# Shaping a minibinder for a putative adenylate cyclase

The target is a putative adenylate cyclase from Actinomycetes: MSTFTGGSARNPHTGTIYRHTVSIVDTDHDDADTRALAEAIESILLGGDRTLSPNDLAERTGIDADYSRRLWRSMGFPITDDDAITLTDNDLAAMKRVKHALDLGVVSPATMTALARQTGQVFSQLAESEGNELFRVALSAVNDDPDGKDALVRLLADDLVPLIESMHSYVWRRQLAAYVARTVARYERSGTADVDVTVGFADISGYTSLSRHATESDLAGLLELFESVATDAVGAHDGRVVKLIGDAVLFTTAEPTAGVAIAAELLALWPADRPPVRAGLATGTVLRRVGDVFGPTVNIASRLTSLSRPNEVRVDEKTAAALVDRHRLVEQDPQDVRGYDGLRSWTLMSGP

The starting minibinder is: SEGENDDEKFERFRKEYKGFDEAQLELYDKFDEADDLTPEEIKENIIRVFKKYGIDVEKLPEVLELLLKMFEDFLEYKGRWRRRR

Modelled complex:
């Protein structure tokens, strides 16, 4: 098993929010002034004041109350009191759009919930990154000028929030266009979307042991380098990064040769004075859900990676068969791995 | 035995049992949200969800065995990803 999982990146927000609120406050300011600033910023971000309860929202949209609670929880905002005035007119407008989509049958309730969870997790990560930068700007503005609070509020409302929104929309559209191009290409080759893909995993050998002894700075540098090298290798050969978390990447390609090229390039670009990388690939069909991939092909790729020695690329039988005319492969002894007896694999040998 | 490997078995089961993919996807969603499941809890969820889709895996030992291996692997790797924060 190796495919992940919306859980790869996100934990609940509540503890983090409490700590960040405390960190935003200038220690010399009155708590009432700080609270007022936070409320102004919140109103700008939410596009209005909180005027509605969850019960008001359910009544005005017609969405089943239990389902609405599941949606809000999935996005990361659990409802704890159905009568509390916690929601805005924008929340109502958003739920009306959800209701409309459900009524049209464009998406099932279960699919809407899964999309909400994924979207919430991705945007929680972005909000942490962007919020840290906005906090730095806010701290400078407030400390340099007593009237900086009003200027900050205007800057957020007029410039920064719209800019961030437009960049998110732009990047999302570019990513969706890339998805469409890949999907069209698959259709042109086979006439169906349910075709074999090559699944690849790569990780840094011995990372767990290293992480216990290395400094936080050294680990961050190592992981940033891995992310950069892996992303570049995948992109250079028309692959898709499915997940990239810490010391590991899961990617897919349309063809086995592209998958092997990615693995070989990743190993070749990886500095020799760093803990070595290893990789495993398998080819077959996959189950796709909300940008992720699942199934035995994914599990096999993950297991082959775990079996790989440092600097080794291992492939399954189907991948090996596709590569035999253009690559040098050495069959390894079959091995038992977590309930698989005699898993067969081939090592990709470097050329002369 | 030189029979089918697990990928070949999986493809055969997907063809033989309507709803096989749907049941798996529901289990992936359910298990993605779970923190720690015992082997017995994994088995119980597999049986319940597949039965919902018309597949009585308790009467299909080969299918149940493959599904147990698959989802135990998934949960182990999910734990690895969560450890990275």
């Amino acid at each position: 098993m190796s495919t992940f999982t919306g859980g790869s990146a996100r934990n609940p927000h509540t503890g983090t929010i409490y700590r960040h609120t405390v960190s935003i406050v200038d220690t010399d300011h009155d708590d009432a002034d700080t609270r007022a600033l936070a409320e102004a910023i919140e109103s700008i971000l939410l596009g209005g004041d909180r005027t509605l309860s969850p019960n008001d929202l359910a009544e005005r949209t017609g969405i089943d109350a239990d389902y609405s609670r599941r949606l809000w929880r999935s996005m990361g905002f659990p409802i704890t009191d159905d009568d509390a005035i916690t929601l805005t007119d924008n929340d109502l407008a958003a739920m009306k759009r959800v209701k409309h989509a459900l009524d049209l049958g464009v998406v099932s309730p279960a699919t809407m919930t899964a999309l909400a969870r994924q979207t919430g997790q991705v945007f929680s990560q972005l909000a942490e990154s962007e919020g840290n930068e906005l906090f730095r700007v806010a701290l400078s503005a407030v400390n340099d000028d007593p009237d900086g609070k009003d200027a900050l509020v205007r800057l957020l409302a007029d410039d920064l929030v719209p800019l961030i929104e437009s960049m998110h929309s732009y990047v999302w559209r570019r990513q969706l266009a890339a998805y469409v191009a890949r999907t069209v290409a698959r259709y042109e080759r086979s006439g169906t979307a349910d075709v074999d893909v090559t699944v690849g995993f790569a990780d840094i050998s011995g990372y767990t042991s290293l992480s216990r002894h290395a400094t936080e700075s050294d680990l961050a540098g190592l992981l940033e380098l891995f992310e950069s090298v892996a992303t570049d290798a995948v992109g250079a050969h028309d692959g898709r990064v499915v997940k990239l978390i810490g010391d590991a990447v899961l990617f897919t390609t349309a063809e086995p040769t592209a998958g092997v090229a990615i693995a070989a390039e990743l190993l070749a670009l990886w500095p020799a004075d760093r803990p070595p990388v290893r990789a495993g690939l398998a080819t077959g069909t996959v189950l796709r859900r909300v940008g992720d991939v699942f199934g035995p092909t994914v599990n096999i790729a993950s297991r082959l990676t775990s079996l790989s020695r440092p600097n080794e690329v291992r492939v399954d039988e189907k991948t090996a068969a596709a590569l035999v005319d253009r690559h040098r492969l050495v069959e390894q002894d079959p091995q038992d791995v977590r309930g698989y007896d005699g898993l067969r694999s081939w090592t990709l040998m470097s050329g002369p | 035995s030189e029979g089918e490997n697990d990928d070949e078995k999986f493809e055969r089961f997907r063809k033989e049992y309507k709803g096989f993919d749907e049941a798996q996807l529901e289990l992936y969603d359910k298990f993605d949200e779970a923190d720690d499941l015992t082997p017995e809890e994994i088995k119980e969820n597999i049986i319940r969800v597949f039965k919902k889709y018309g597949i009585d895996v308790e009467k299909l030992p080969e299918v149940l065995e493959l599904l147990l291996k698959m989802f135990e692997d998934f949960l182990e790797y999910k734990g690895r990803w969560r450890r990275r924060r």

All structures and outcomes here are computed predictions about the interface, not measurements.

## Around target Phe294 and Leu287

The first design pairs the binder mutations p.Tyr28Phe and p.Phe74Tyr. Both original rings rest against target Phe294, and binder Tyr28 also hydrogen-bonds to the backbone of target Gly295. The predicted effect is weaker binding than the starting design, which remains the baseline, the best design so far. No reliable binding arrangement emerges, so contacts cannot explain the loss.

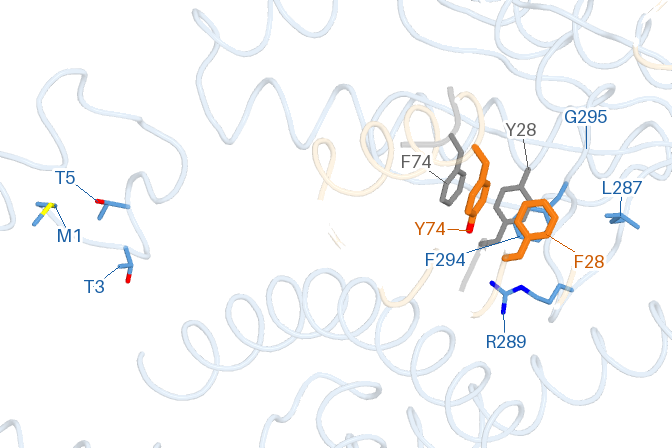
Binder p.Tyr28Phe and p.Phe74Tyr near target Phe294 and Gly295, with old side chains gray, new ones orange and target residues blue. Dashes in these pictures mark polar contacts in a single prediction; the discussion ignores those that don't recur across predictions.

Next, p.Arg14Trp replaces a helix 1 arginine that only grazes target Asp194, Thr285 and Leu287. This binder is predicted to stick worse than the baseline. It cannot be placed with confidence; perhaps the site accommodates a flexible, charged chain more easily than a bulky ring.

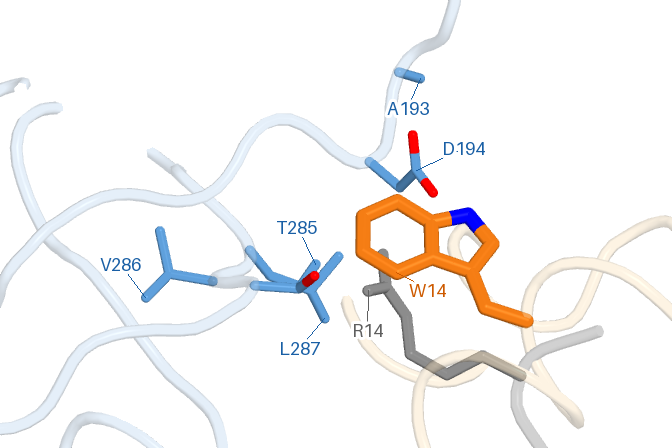
Binder p.Arg14Trp beside target Asp194, Thr285 and Leu287.

## Aromatic residues of binder helix 4

The mutation p.Trp81Met changes a residue lying against target Lys243, Ile245 and Ala248. With it introduced, computed affinity holds steady. Methionine keeps only the Ile245 contact, but the binder shifts and its Arg80 gains a hydrogen bond to target Ser302, which may compensate. The baseline stays, as it does after any tie.

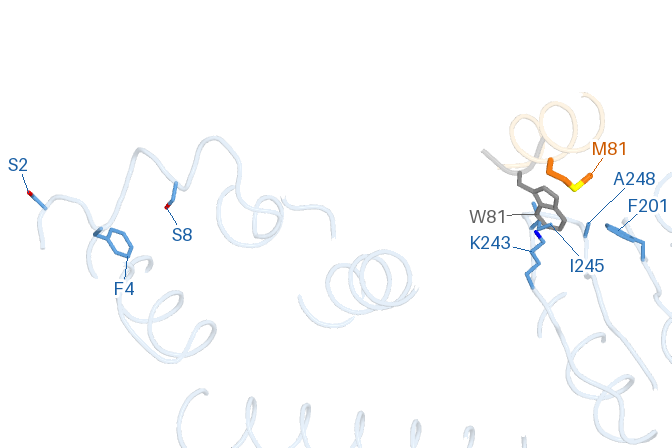
Binder p.Trp81Met among target Phe201, Lys243, Ile245 and Ala248.

Now p.Phe74Tyr appears alone, altering a ring that touches target Phe294. The predicted result for binding is no change. Tyrosine makes the same contact, so the first design's loss probably comes from p.Tyr28Phe or from the combination.

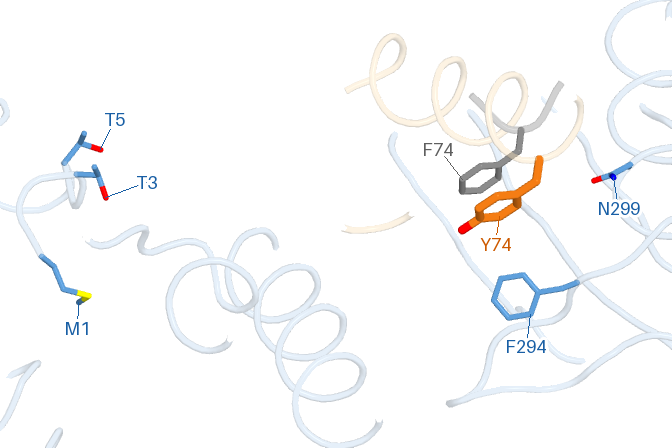
Binder p.Phe74Tyr near target Phe294 and Asn299.

## The target helix beginning at Pro296

In binder helix 1, p.Asp7Gln replaces an aspartate that hydrogen-bonds to target Thr297. The binder is expected to bind far more tightly, and this design becomes the baseline. Glutamine keeps that bond, adds one to the backbone of target Thr283, and settles against target Pro296 and Ile300. A longer, neutral side chain probably suits this partly nonpolar site, where a carboxylate would be costly to bury.

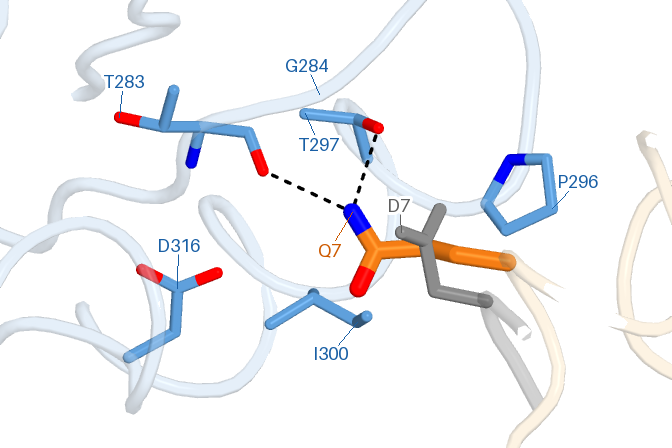
Binder p.Asp7Gln among target Thr283, Pro296, Thr297 and Ile300.

In helix 4, p.Met70Leu changes a residue that touches target Pro296 and makes a backbone hydrogen bond to target Asn299. The predicted effect is stronger binding, and the mutation is carried forward. Leucine covers target Gly295 as well as Pro296. Its less flexible side chain may fit better, at least with its present neighbors.

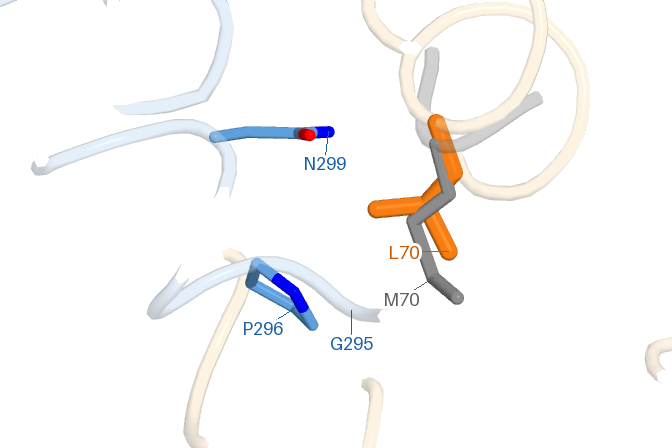
Binder p.Met70Leu beside target Gly295, Pro296 and Asn299.

The next design combines p.Leu66Phe and p.Lys69Gly on the same helix. Binder Leu66 has no consistent target contact, while binder Lys69 leans on target Gly339. This binder is predicted to stick better than the baseline, and both mutations are kept.

The phenylalanine reaches target Pro296, and the glycine just brushes target Arg338. Elsewhere, binder Asp6 and Tyr28 gain hydrogen bonds to the target backbone, while binder Gln7 loses its Pro296 contact. Aromatic rings often pair well with proline, but neither mutation is tested alone, so neither can take the credit.

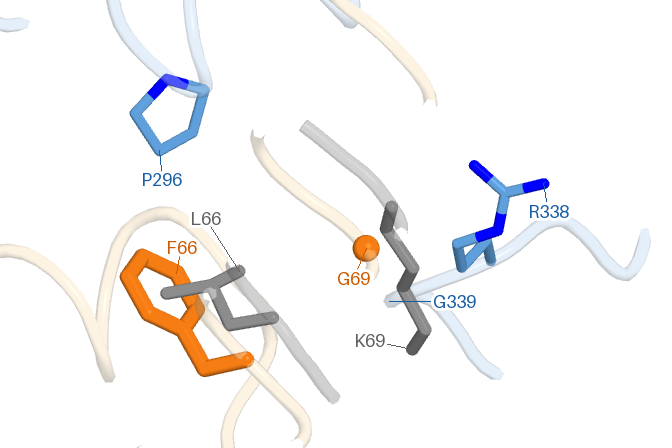
Binder p.Leu66Phe and p.Lys69Gly near target Pro296, Arg338 and Gly339.

With p.Leu70Met, methionine returns in place of the leucine lying over target Gly295 and Pro296. Modelled affinity holds steady, so leucine stays. Methionine now touches both residues, while binder Gln7 regains contact with Pro296 and binder Phe66 loses it. Leucine's earlier advantage therefore seems to depend on its surroundings.

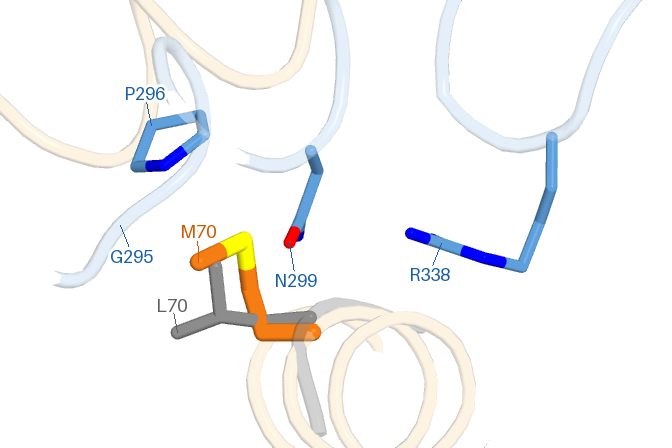
Binder p.Leu70Met with target Gly295, Pro296, Asn299 and Arg338.

## Target Phe294 and the Asp247 loop

Here p.Tyr28Lys accompanies p.Arg84Lys. Binder Tyr28, in helix 2, contacts target Phe294 and Gly295; binder Arg84, in helix 4, touches target Tyr207 and forms a salt bridge with target Asp247. The computed binding call is no change.

Binder Lys84 retains the salt bridge. Binder Lys28 still lies along Phe294 and trades the Gly295 hydrogen bond for a salt bridge with target Asp292. Position 28 may favor a side chain that both packs and offers a polar tip, as tyrosine and lysine do and phenylalanine does not.

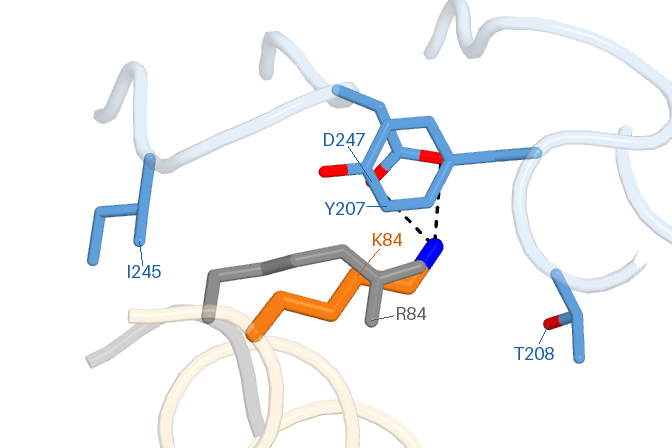
Binder p.Arg84Lys near target Tyr207, Ile245 and Asp247.

The mutation p.Arg84Tyr replaces the same arginine, again starting from its contacts with target Tyr207 and Asp247. The binder is expected to bind about as tightly as the baseline. Tyrosine rests on target Tyr207 and Gly246 and hydrogen-bonds to Asp247, suggesting that positive charge is optional here.

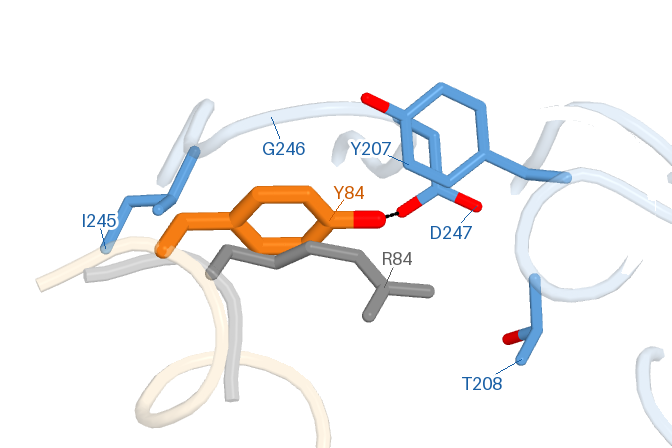
Binder p.Arg84Tyr beside target Tyr207, Gly246 and Asp247.

On its own, p.Arg84Lys shortens the side chain paired with target Asp247. Binding is predicted to be neither stronger nor weaker. This time lysine merely skims target Ile245 and Gly246, with no salt bridge. That bridge probably contributes little, as is common for charge pairs exposed to water.

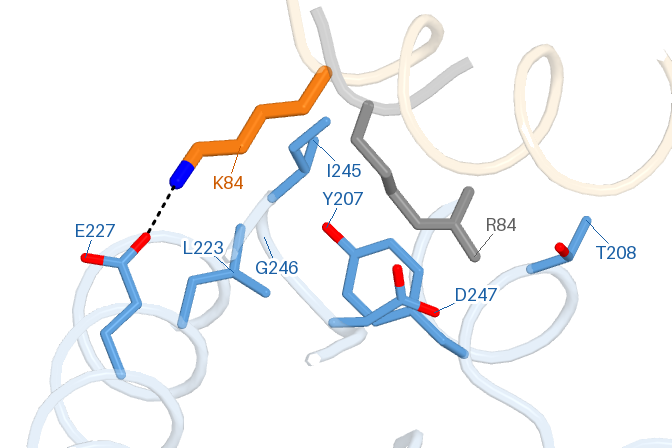
Binder p.Arg84Lys with target Ile245, Gly246 and Asp247.

## Around the target Arg338 loop

Early in helix 1, p.Asp6Gly changes a residue that sits against target Gly339 and Tyr340, its backbone hydrogen-bonded to that of Gly339. This binder is predicted to stick worse than the baseline. Glycine makes only glancing contact with these residues and target Pro296, and the hydrogen bond disappears. Removing the side chain plausibly costs packing and loosens the helix, disturbing even a backbone interaction.

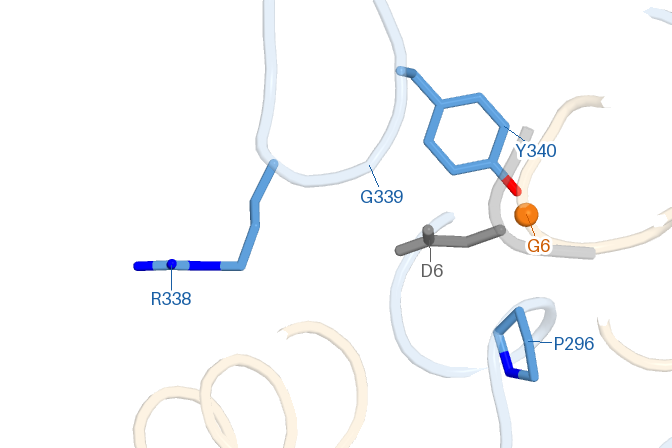
Binder p.Asp6Gly near target Pro296, Gly339 and Tyr340.

The following design joins p.Glu33Asp and p.Asp73Glu. Binder Glu33 scarcely reaches target Thr113, whereas binder Asp73 touches target Asn299 and forms salt bridges with target Arg303 and Arg338. With both mutations introduced, predicted affinity holds steady. Binder Asp33 pairs with target Arg117, and binder Glu73 keeps Asn299 and Arg303 but loses Arg338. The changes may cancel, or each may matter little.

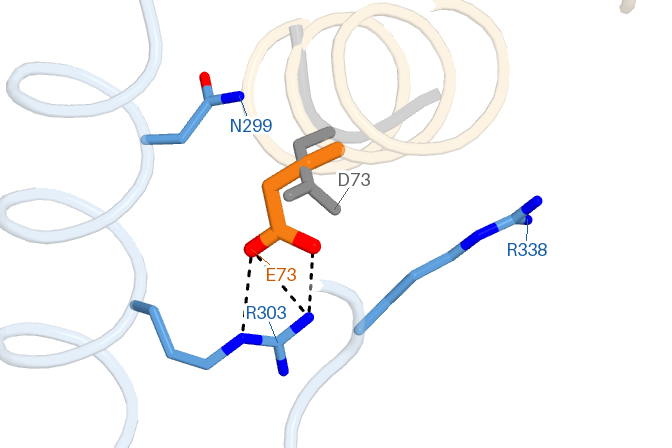
Binder p.Asp73Glu among target Asn299, Arg303 and Arg338.

With p.Asp73Ser, a small neutral residue replaces the aspartate contacting target Asn299, Arg303 and Arg338. The prediction for binding is no change. Serine still touches Asn299 but forms neither salt bridge, which suggests that these charge pairs bring little net benefit.

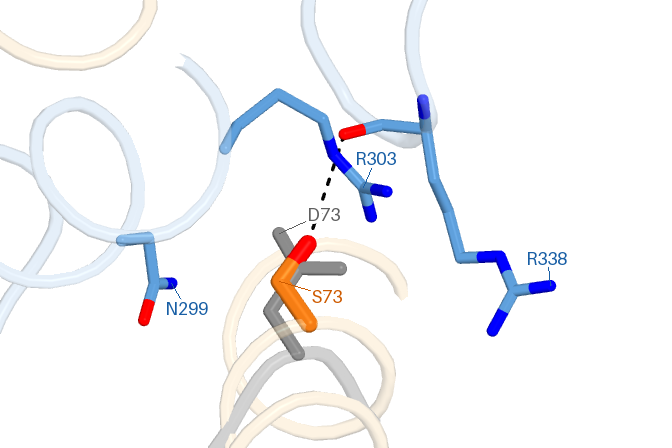
Binder p.Asp73Ser beside target Asn299, Arg303 and Arg338.

## The target strands facing binder helix 2

The mutation p.Leu25Val shortens a side chain spanning target Leu287, Arg289 and Phe294. The binder is expected to bind about as tightly as before. Valine retains only Arg289, while binder Tyr28 picks up contact with Leu287, perhaps making up the difference.

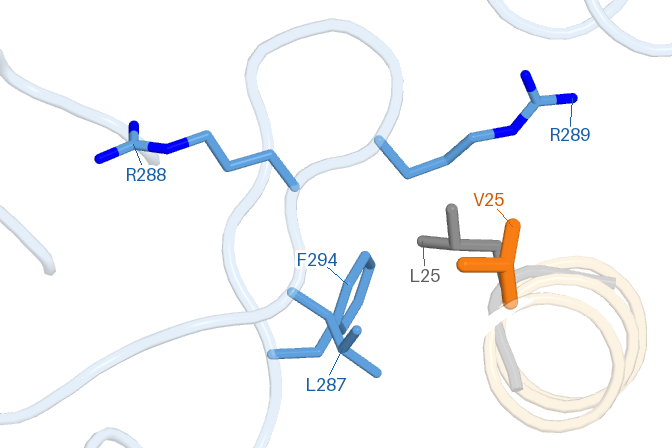
Binder p.Leu25Val near target Leu287, Arg289 and Phe294.

## The whole interface

The best design carries p.Asp7Gln, p.Leu66Phe, p.Lys69Gly and p.Met70Leu. Its interface is modelled with confidence, and its predicted binding is far better than that of the starting design.

Its sequence is: SEGENDQEKFERFRKEYKGFDEAQLELYDKFDEADDLTPEEIKENIIRVFKKYGIDVEKLPEVLEFLLGLFEDFLEYKGRWRRRR

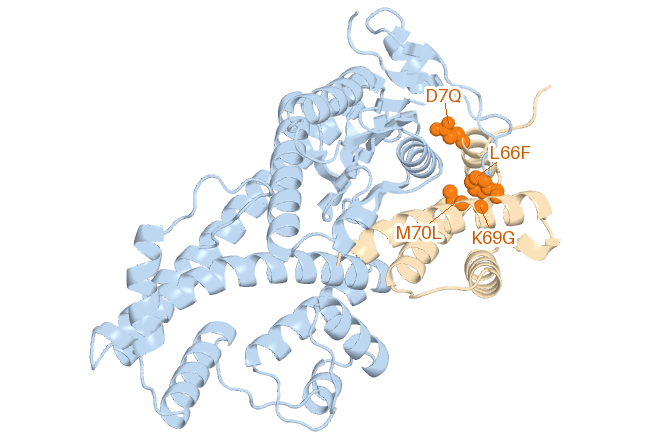
The final complex, with the target pale blue, the binder pale orange and side chains that differ from the start as orange spheres.

The predictions favor a binder that closely covers the target surface from Phe294 to Ile300. The clearest preference is at binder position 7, for a neutral glutamine long enough to hydrogen-bond with both target Thr283 and Thr297. Hydrophobic binder residues Phe10, Phe66 and Leu70 surround target Pro296, although Phe66 is supported only together with binder Gly69, and methionine serves equally at position 70 once that pair is present.

Against target Phe294, the predictions favor packing plus a polar tip at binder position 28, and accept phenylalanine or tyrosine at 74. Binder positions 25 and 81 tolerate smaller hydrophobic residues, and the salt bridges at 73 and 84 each appear dispensable. The changes to avoid, by these predictions, are glycine at binder position 6, tryptophan at 14, and phenylalanine at 28, at least alongside tyrosine at 74.